# Side-chain changes in a nanobody against a cyanobacterial DUF2605 protein

The target was a DUF2605 domain-containing protein from Cyanobacteriota, possibly a single domain of it. Its site was a largely helical surface, with aliphatic and aromatic side chains set beside polar and acidic ones.

Target sequence: MPPDHPDNEADTQATLLAQVLSPLLDDFQYWFQRSLTLLEAGPLQGTSAEDQAKLLTRVQQAMAETQTAASLLAVTDGQVGVDPAQVMHWHALVAECWVVARRHRSLSS

Starting nanobody (VHH) sequence: QLQLVESGGGLVQAGGSMRLSCAASRNSFFIYMGWHRQAPGKQRELVAKIVLERIYYADSVKGRFTISRDNTKNTVYLQMNSLKVEDTAVYYCAAVPIDSLGIYWGQGTQVTVSS

A model of the two together, with the target as the first chain:
């Protein structure tokens, strides 16, 4: 096995990629869970009840999607990849949740 | 094409401090930026990472190492304090841009901690 080569073999590359992608999916689930907790706790200041309900539904769907992606990545040792377009969609949703949470805290103080 | 360049490594006495830098060659949003290390004959291991907004450290470096980033310079840093001989390794920067989800690695920078 050659020393000092960061991408020595295909198995090493797949292992390194899993070290990046699996924690990413875990962190999406972390942020979506925090968002669900907030959205389910009661009416948010600065967000209409209709918009809050729509956001809750979208976060529930995204949580299920990220859980499925994480399971497939783990079970297949990275053979089932993750679509960048899907990740960009999840990231935009997390950012939206951060805005809503920040607005709520700001108006509630 | 995205390039990552590490700098700041070298020789340091045990108990000392060192700061590593990793600069990305283009603007991108990185959903992952992290530091890994590999000692001779060992597997590469995670040292510290930033995933979205969360920071993680390996147990062996908690309380001694601090990861941070400067998005205006597309740079991630690793501040290493209270260095031990066991921290001797080549340190690699890793990043994942949101628009491709490809993992990119730097060339590595040697850190040698002498007793």

Numbering is sequential along each chain and follows no antibody scheme. All structures and outcomes were computed, so each verdict reflects a predicted interface rather than an experiment.

Initially, the binder's CDR1 touched target Val20, Leu24 and His91. CDR2 lay around target Asp27 and Trp31, while CDR3 reached hydrophobic residues including target Val20, Val87 and Met88. Each candidate was made from, and compared with, the working design, meaning the best so far.

## Arg54Thr/Ile98Arg/Leu101Lys

The calculation disfavored Arg54Thr/Ile98Arg/Leu101Lys. Binder Arg54 had formed a salt bridge with target Asp27, while Ile98 had rested on target Met88 and His91, and Leu101 on target Val82, Pro84 and Val87. The candidate could not be placed reliably, but two new charges probably suited that mostly nonpolar patch poorly.

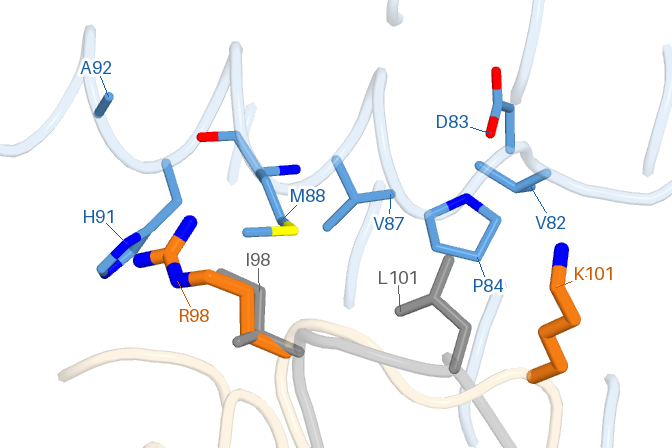
Leu101Lys and Ile98Arg overlaid on the earlier pose near target Pro84, Val87 and Met88, with old side chains gray, new ones orange and target residues blue. Dashes in these pictures mark polar contacts in a single prediction; the text counts only contacts that most of the models share.

## Glu53Phe/Ile98Leu

Glu53Phe/Ile98Leu was also disfavored. Binder Glu53 had lain against target Trp31 and Trp98, plausible partners for a phenyl ring, and leucine kept binder position 98 hydrophobic. With no dependable structure for the candidate, the contacts did not explain the loss.

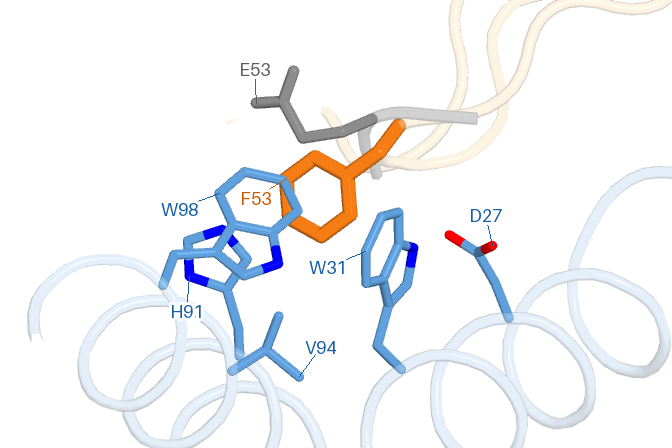
Glu53Phe beside target Trp31 and Trp98.

## Ile31Phe/Leu52Ile/Leu101Asn

The working design was favored over Ile31Phe/Leu52Ile/Leu101Asn. Binder Ile31 and Leu52 had shared target Leu24, with Leu52 also reaching target Asp27, Phe28 and Trp31. The new arrangement was uncertain; altered shapes there, or a polar asparagine facing the patch around target Val87, may have spoiled the fit.

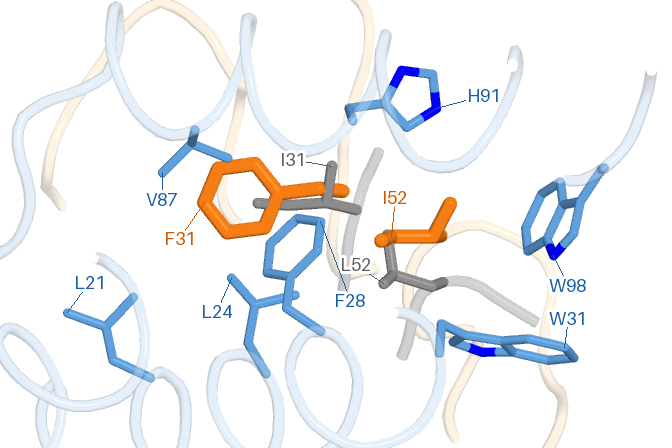
Leu52Ile and Ile31Phe near target Leu24, Phe28 and Trp31.

## Glu53Gly/Arg54Lys/Leu101Phe

Glu53Gly/Arg54Lys/Leu101Phe came out disfavored and gave no trustworthy pose. Glycine removed a side chain that had met the target's tryptophans, lysine offered target Asp27 fewer hydrogen-bond donors, and phenylalanine added bulk to CDR3. Any of these could have contributed.

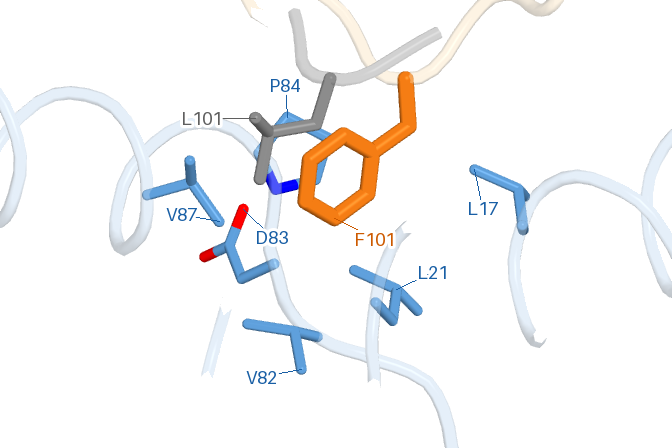
Leu101Phe with target Val82, Pro84 and Val87.

## Tyr32Ser/Arg54Thr

The prediction went against Tyr32Ser/Arg54Thr. Binder Tyr32 had covered target Val20, and Arg54 had touched target Tyr30 and Trp31 besides pairing with Asp27. Short polar replacements probably could not reach as far, although their placement was unresolved.

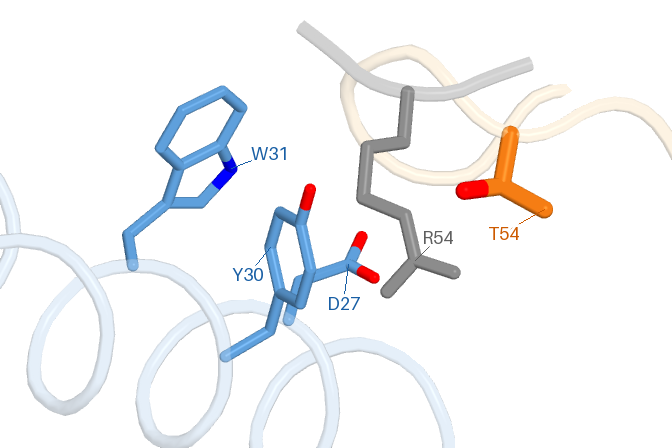
Arg54Thr beside target Asp27, Tyr30 and Trp31.

## Phe29Ser/Ile98Leu

Phe29Ser/Ile98Leu was disfavored by the calculation. Both original binder residues had leaned on target His91. No clear pose emerged, but losing a ring and moving a side-chain branch may have loosened the packing around that histidine.

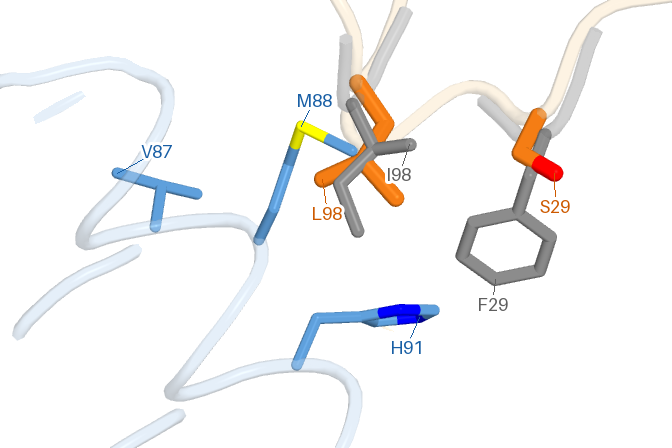
Ile98Leu and Phe29Ser near target Met88 and His91.

## Phe29Tyr/Ile98Trp

The larger pair Phe29Tyr/Ile98Trp was disfavored too. Tyrosine added only a hydroxyl, whereas tryptophan needed much more room than isoleucine had occupied against target Met88 and His91. Crowding was plausible, though the model was too uncertain to show it.

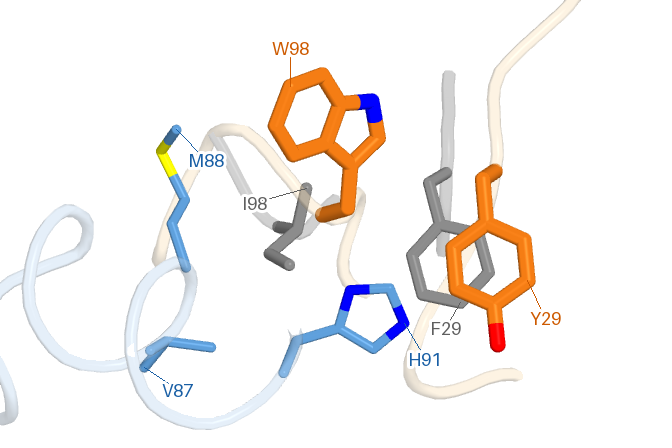
Ile98Trp and Phe29Tyr with target Met88 and His91.

## Phe29Gln/Ile98Val

The calculation disfavored Phe29Gln/Ile98Val, leaving the starting sequence as the working design. Both changes reduced the nonpolar surface available to target His91. That may have mattered, but the new contacts could not be assigned.

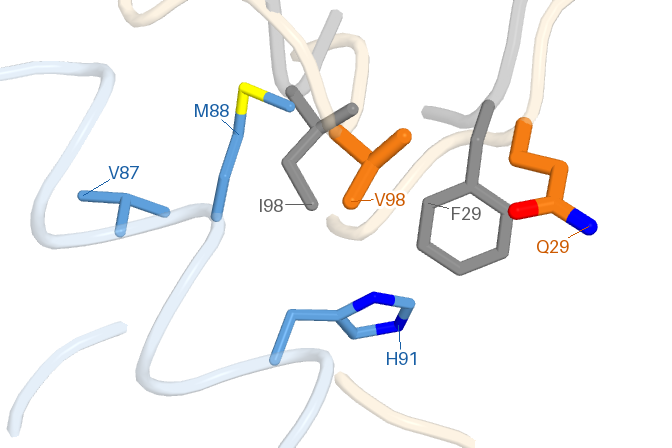
Ile98Val and Phe29Gln beside target Val87, Met88 and His91.

## Leu52Arg/Ile55Thr/Ile103Leu

Leu52Arg/Ile55Thr/Ile103Leu was favored and became the working design. Binder Arg52 kept leucine's contacts with target Leu24, Asp27 and Phe28 and exchanged Trp31 for Val94. It also gained a salt bridge to target Asp27 and a hydrogen bond to His91. Arginine's hydrocarbon stem and charged tip appeared to suit this mixed surface.

Binder Leu103 kept target Leu17, traded Val20 for Leu16 and made a backbone hydrogen bond to Gln13. Binder position 55 had no persistent contact before or after. Elsewhere, binder Ile98 gained target Val87, while binder Tyr56 lost its hydrogen bond to target Asp27. No single change could be credited.

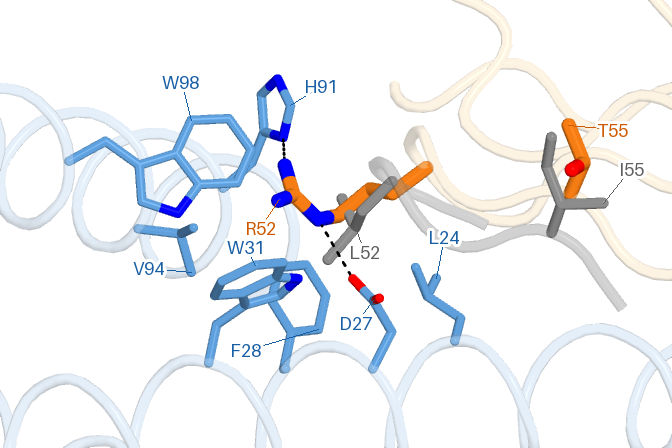
Leu52Arg and Ile55Thr with target Leu24, Asp27, Phe28 and His91.

## Tyr32Leu/Glu53Ala/Ile98Pro

Tyr32Leu/Glu53Ala/Ile98Pro was strongly disfavored. The replaced residues had touched target Val20, Trp98 and the Val87, Met88 and His91 cluster, respectively. No reliable complex was predicted; smaller side chains may have thinned the packing, and proline may have distorted CDR3.

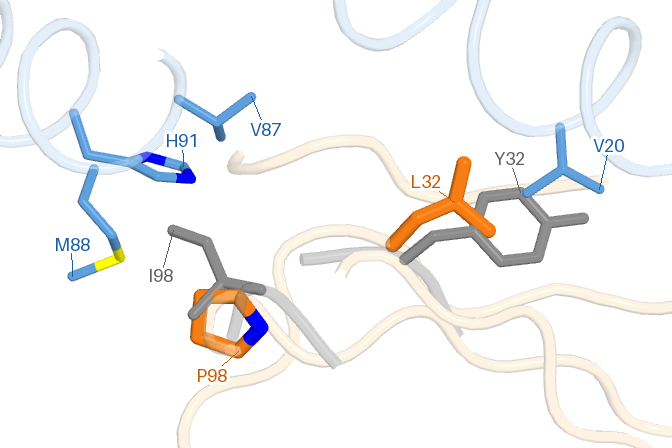
Ile98Pro and Tyr32Leu near target Val20, Met88 and His91.

## Lys49Arg/Arg54Lys/Val96Ala

The calculation strongly favored Lys49Arg/Arg54Lys/Val96Ala, and all three changes were carried forward. Binder Lys49 had only grazed target Pro23, whereas Arg49 settled against it and hydrogen-bonded to target Gln19. In contrast, binder Lys54 lost the salt bridge to target Asp27, and Ala96 scarcely reached target Val20.

The nanobody also shifted, bringing its Tyr32 against target Gln19 and its framework residues Arg44 and Tyr92 against target Pro6, while its Leu103 left target Leu17. Arg49 and the new pose seemed the likeliest sources of the gain.

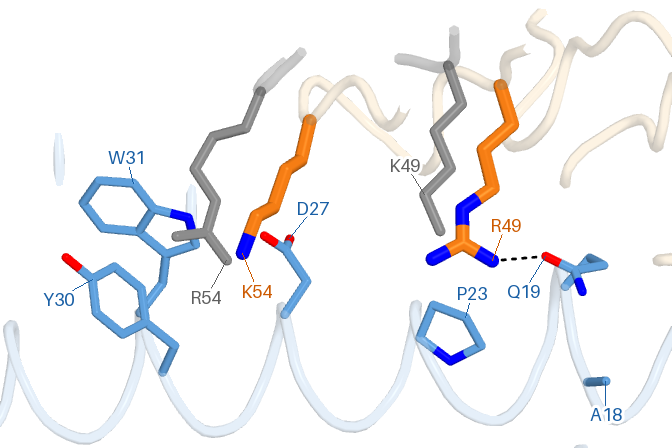
Lys49Arg and Arg54Lys with target Gln19, Pro23 and Asp27.

## Tyr32Phe/Arg52Tyr/Leu101Ile

Tyr32Phe/Arg52Tyr/Leu101Ile was disfavored by a wide margin and could not be positioned with confidence. Neutral tyrosine could not reproduce binder Arg52's salt bridge to target Asp27, a plausible cause. The subtler changes, facing target Gln19 and Val20 and the patch around Val87, could also have been costly.

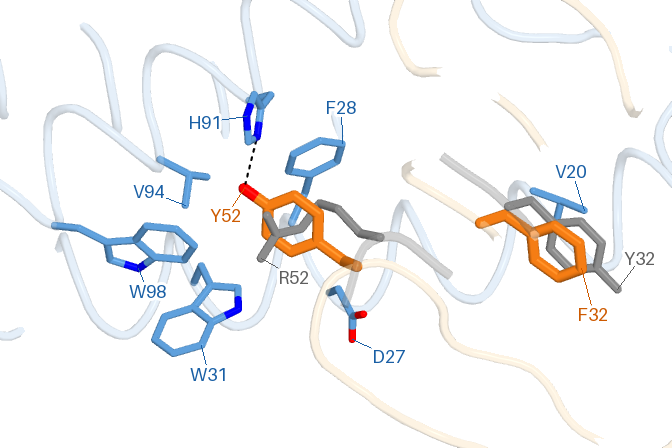
Arg52Tyr and Tyr32Phe near target Val20, Asp27 and His91.

## Lys54Arg/Ala96Val

Lys54Arg/Ala96Val was favored, returning two starting residues to the working design. Binder Arg54 regained its salt bridge to target Asp27, and Val96 again covered target Val20. Binder Ile31 and Arg52 added packing against target His91 and Asp27, respectively. Of the earlier Lys49Arg/Arg54Lys/Val96Ala set, only Lys49Arg remained, which isolated it as beneficial.

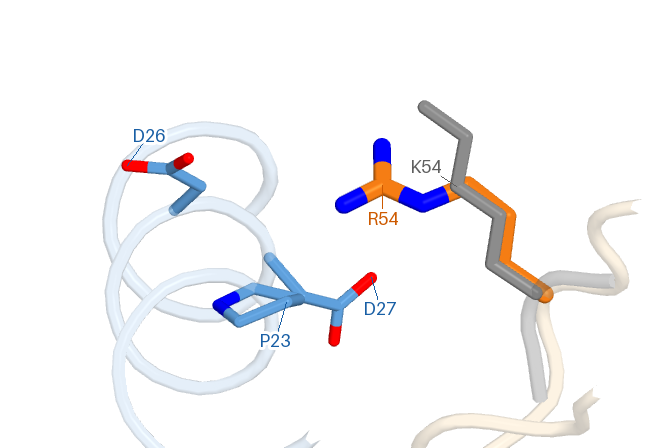
Lys54Arg beside target Pro23, Asp26 and Asp27.

## Ile31Leu/Tyr32Ser/Ile98Thr

The calculation heavily disfavored Ile31Leu/Tyr32Ser/Ile98Thr. Binder Leu31 kept target Leu24 but lost His91, Ser32 lost target Gln19 and Val20, and Thr98 kept target His91 but lost Val87 and Met88. In the shifted pose, binder Arg49 gave up its hydrogen bond to target Gln19, and Arg52 left target Leu24 and Phe28. New contacts, including a salt bridge from binder Arg54 to target Asp26, apparently did not compensate.

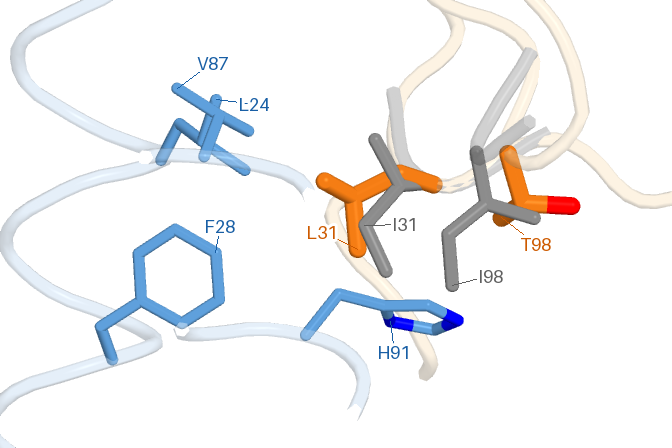
Ile98Thr and Ile31Leu near target Leu24, Val87 and His91, with the old binder overlaid on the new pose.

## Val51Ala/Ile98Leu/Leu103Lys

Val51Ala/Ile98Leu/Leu103Lys proved strongly disfavored. Binder Val51 had rested on target Pro23 and Leu24, and Leu103 on target Thr12, Thr15 and Leu16. Trimming the first, charging the second or reshaping binder position 98 could each have hurt, but no credible pose was available to distinguish them.

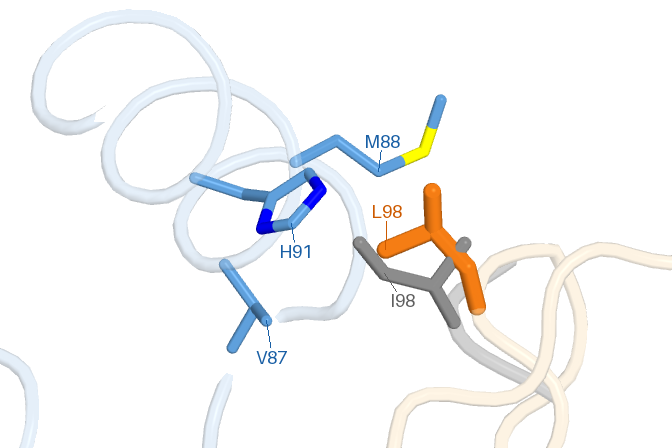
Ile98Leu overlaid on the earlier pose beside target Val87, Met88 and His91.

## Ile31Val/Tyr32Trp

Ile31Val/Tyr32Trp was disfavored. Binder Val31 held target Leu24 but lost His91, while Trp32 held target Val20 but lost Gln19. The pose moved, and binder Arg49 lost its hydrogen bonds to target Gln19, suggesting that side-chain size in CDR1 affected how CDR2 was seated.

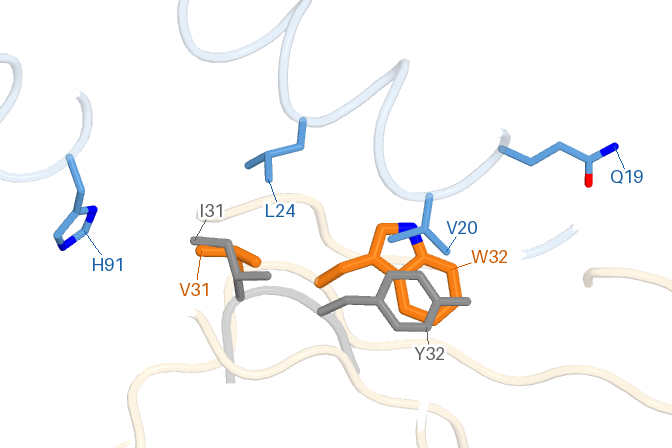
Tyr32Trp and Ile31Val with target Gln19, Val20, Leu24 and His91.

## Lys49Arg/Leu52Arg/Ile55Thr/Ile103Leu

The best design overall carried Lys49Arg/Leu52Arg/Ile55Thr/Ile103Leu. It was strongly favored over the start, and its interface was predicted with confidence.

Final sequence: QLQLVESGGGLVQAGGSMRLSCAASRNSFFIYMGWHRQAPGKQRELVARIVRERTYYADSVKGRFTISRDNTKNTVYLQMNSLKVEDTAVYYCAAVPIDSLGLYWGQGTQVTVSS

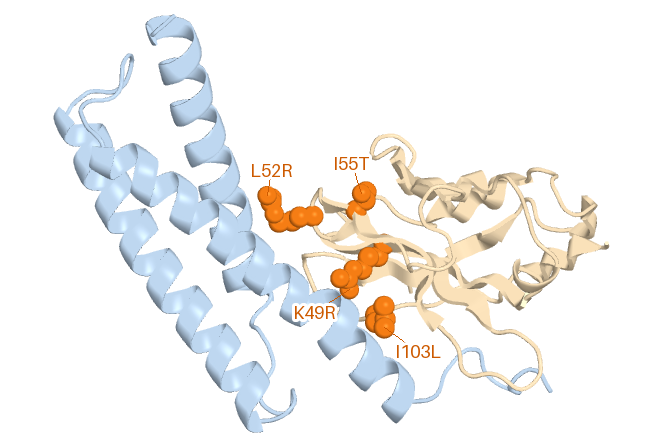
The whole final complex, with the target pale blue, the binder pale orange and side chains differing from the start as orange spheres.

## What the target wanted from a binder

The predictions favored arginine at three CDR2 positions: Arg49 for hydrogen bonds to target Gln19, Arg52 for combined packing and polar contacts around target Leu24, Asp27 and His91, and Arg54 for a salt bridge to target Asp27. Only Arg49's benefit was isolated.

Around these, they favored closely fitted hydrophobic side chains. Binder Phe29, Ile31 and Ile98 gathered on target His91, Tyr32 and Val96 on target Val20, Val51 on target Pro23 and Leu24, Leu101 on the patch around target Val87, and Leu103 on target Leu16. Binder framework residues Arg44 and Trp105 extended the interface to target Pro6.

The predictions argued against charged, polar or differently shaped replacements for binder Ile98 and Leu101, and against replacing binder Phe29, Ile31, Tyr32 or Glu53. Every candidate that altered these was disfavored, even when the change was conservative, although each such change came with others and its individual cost remained unknown.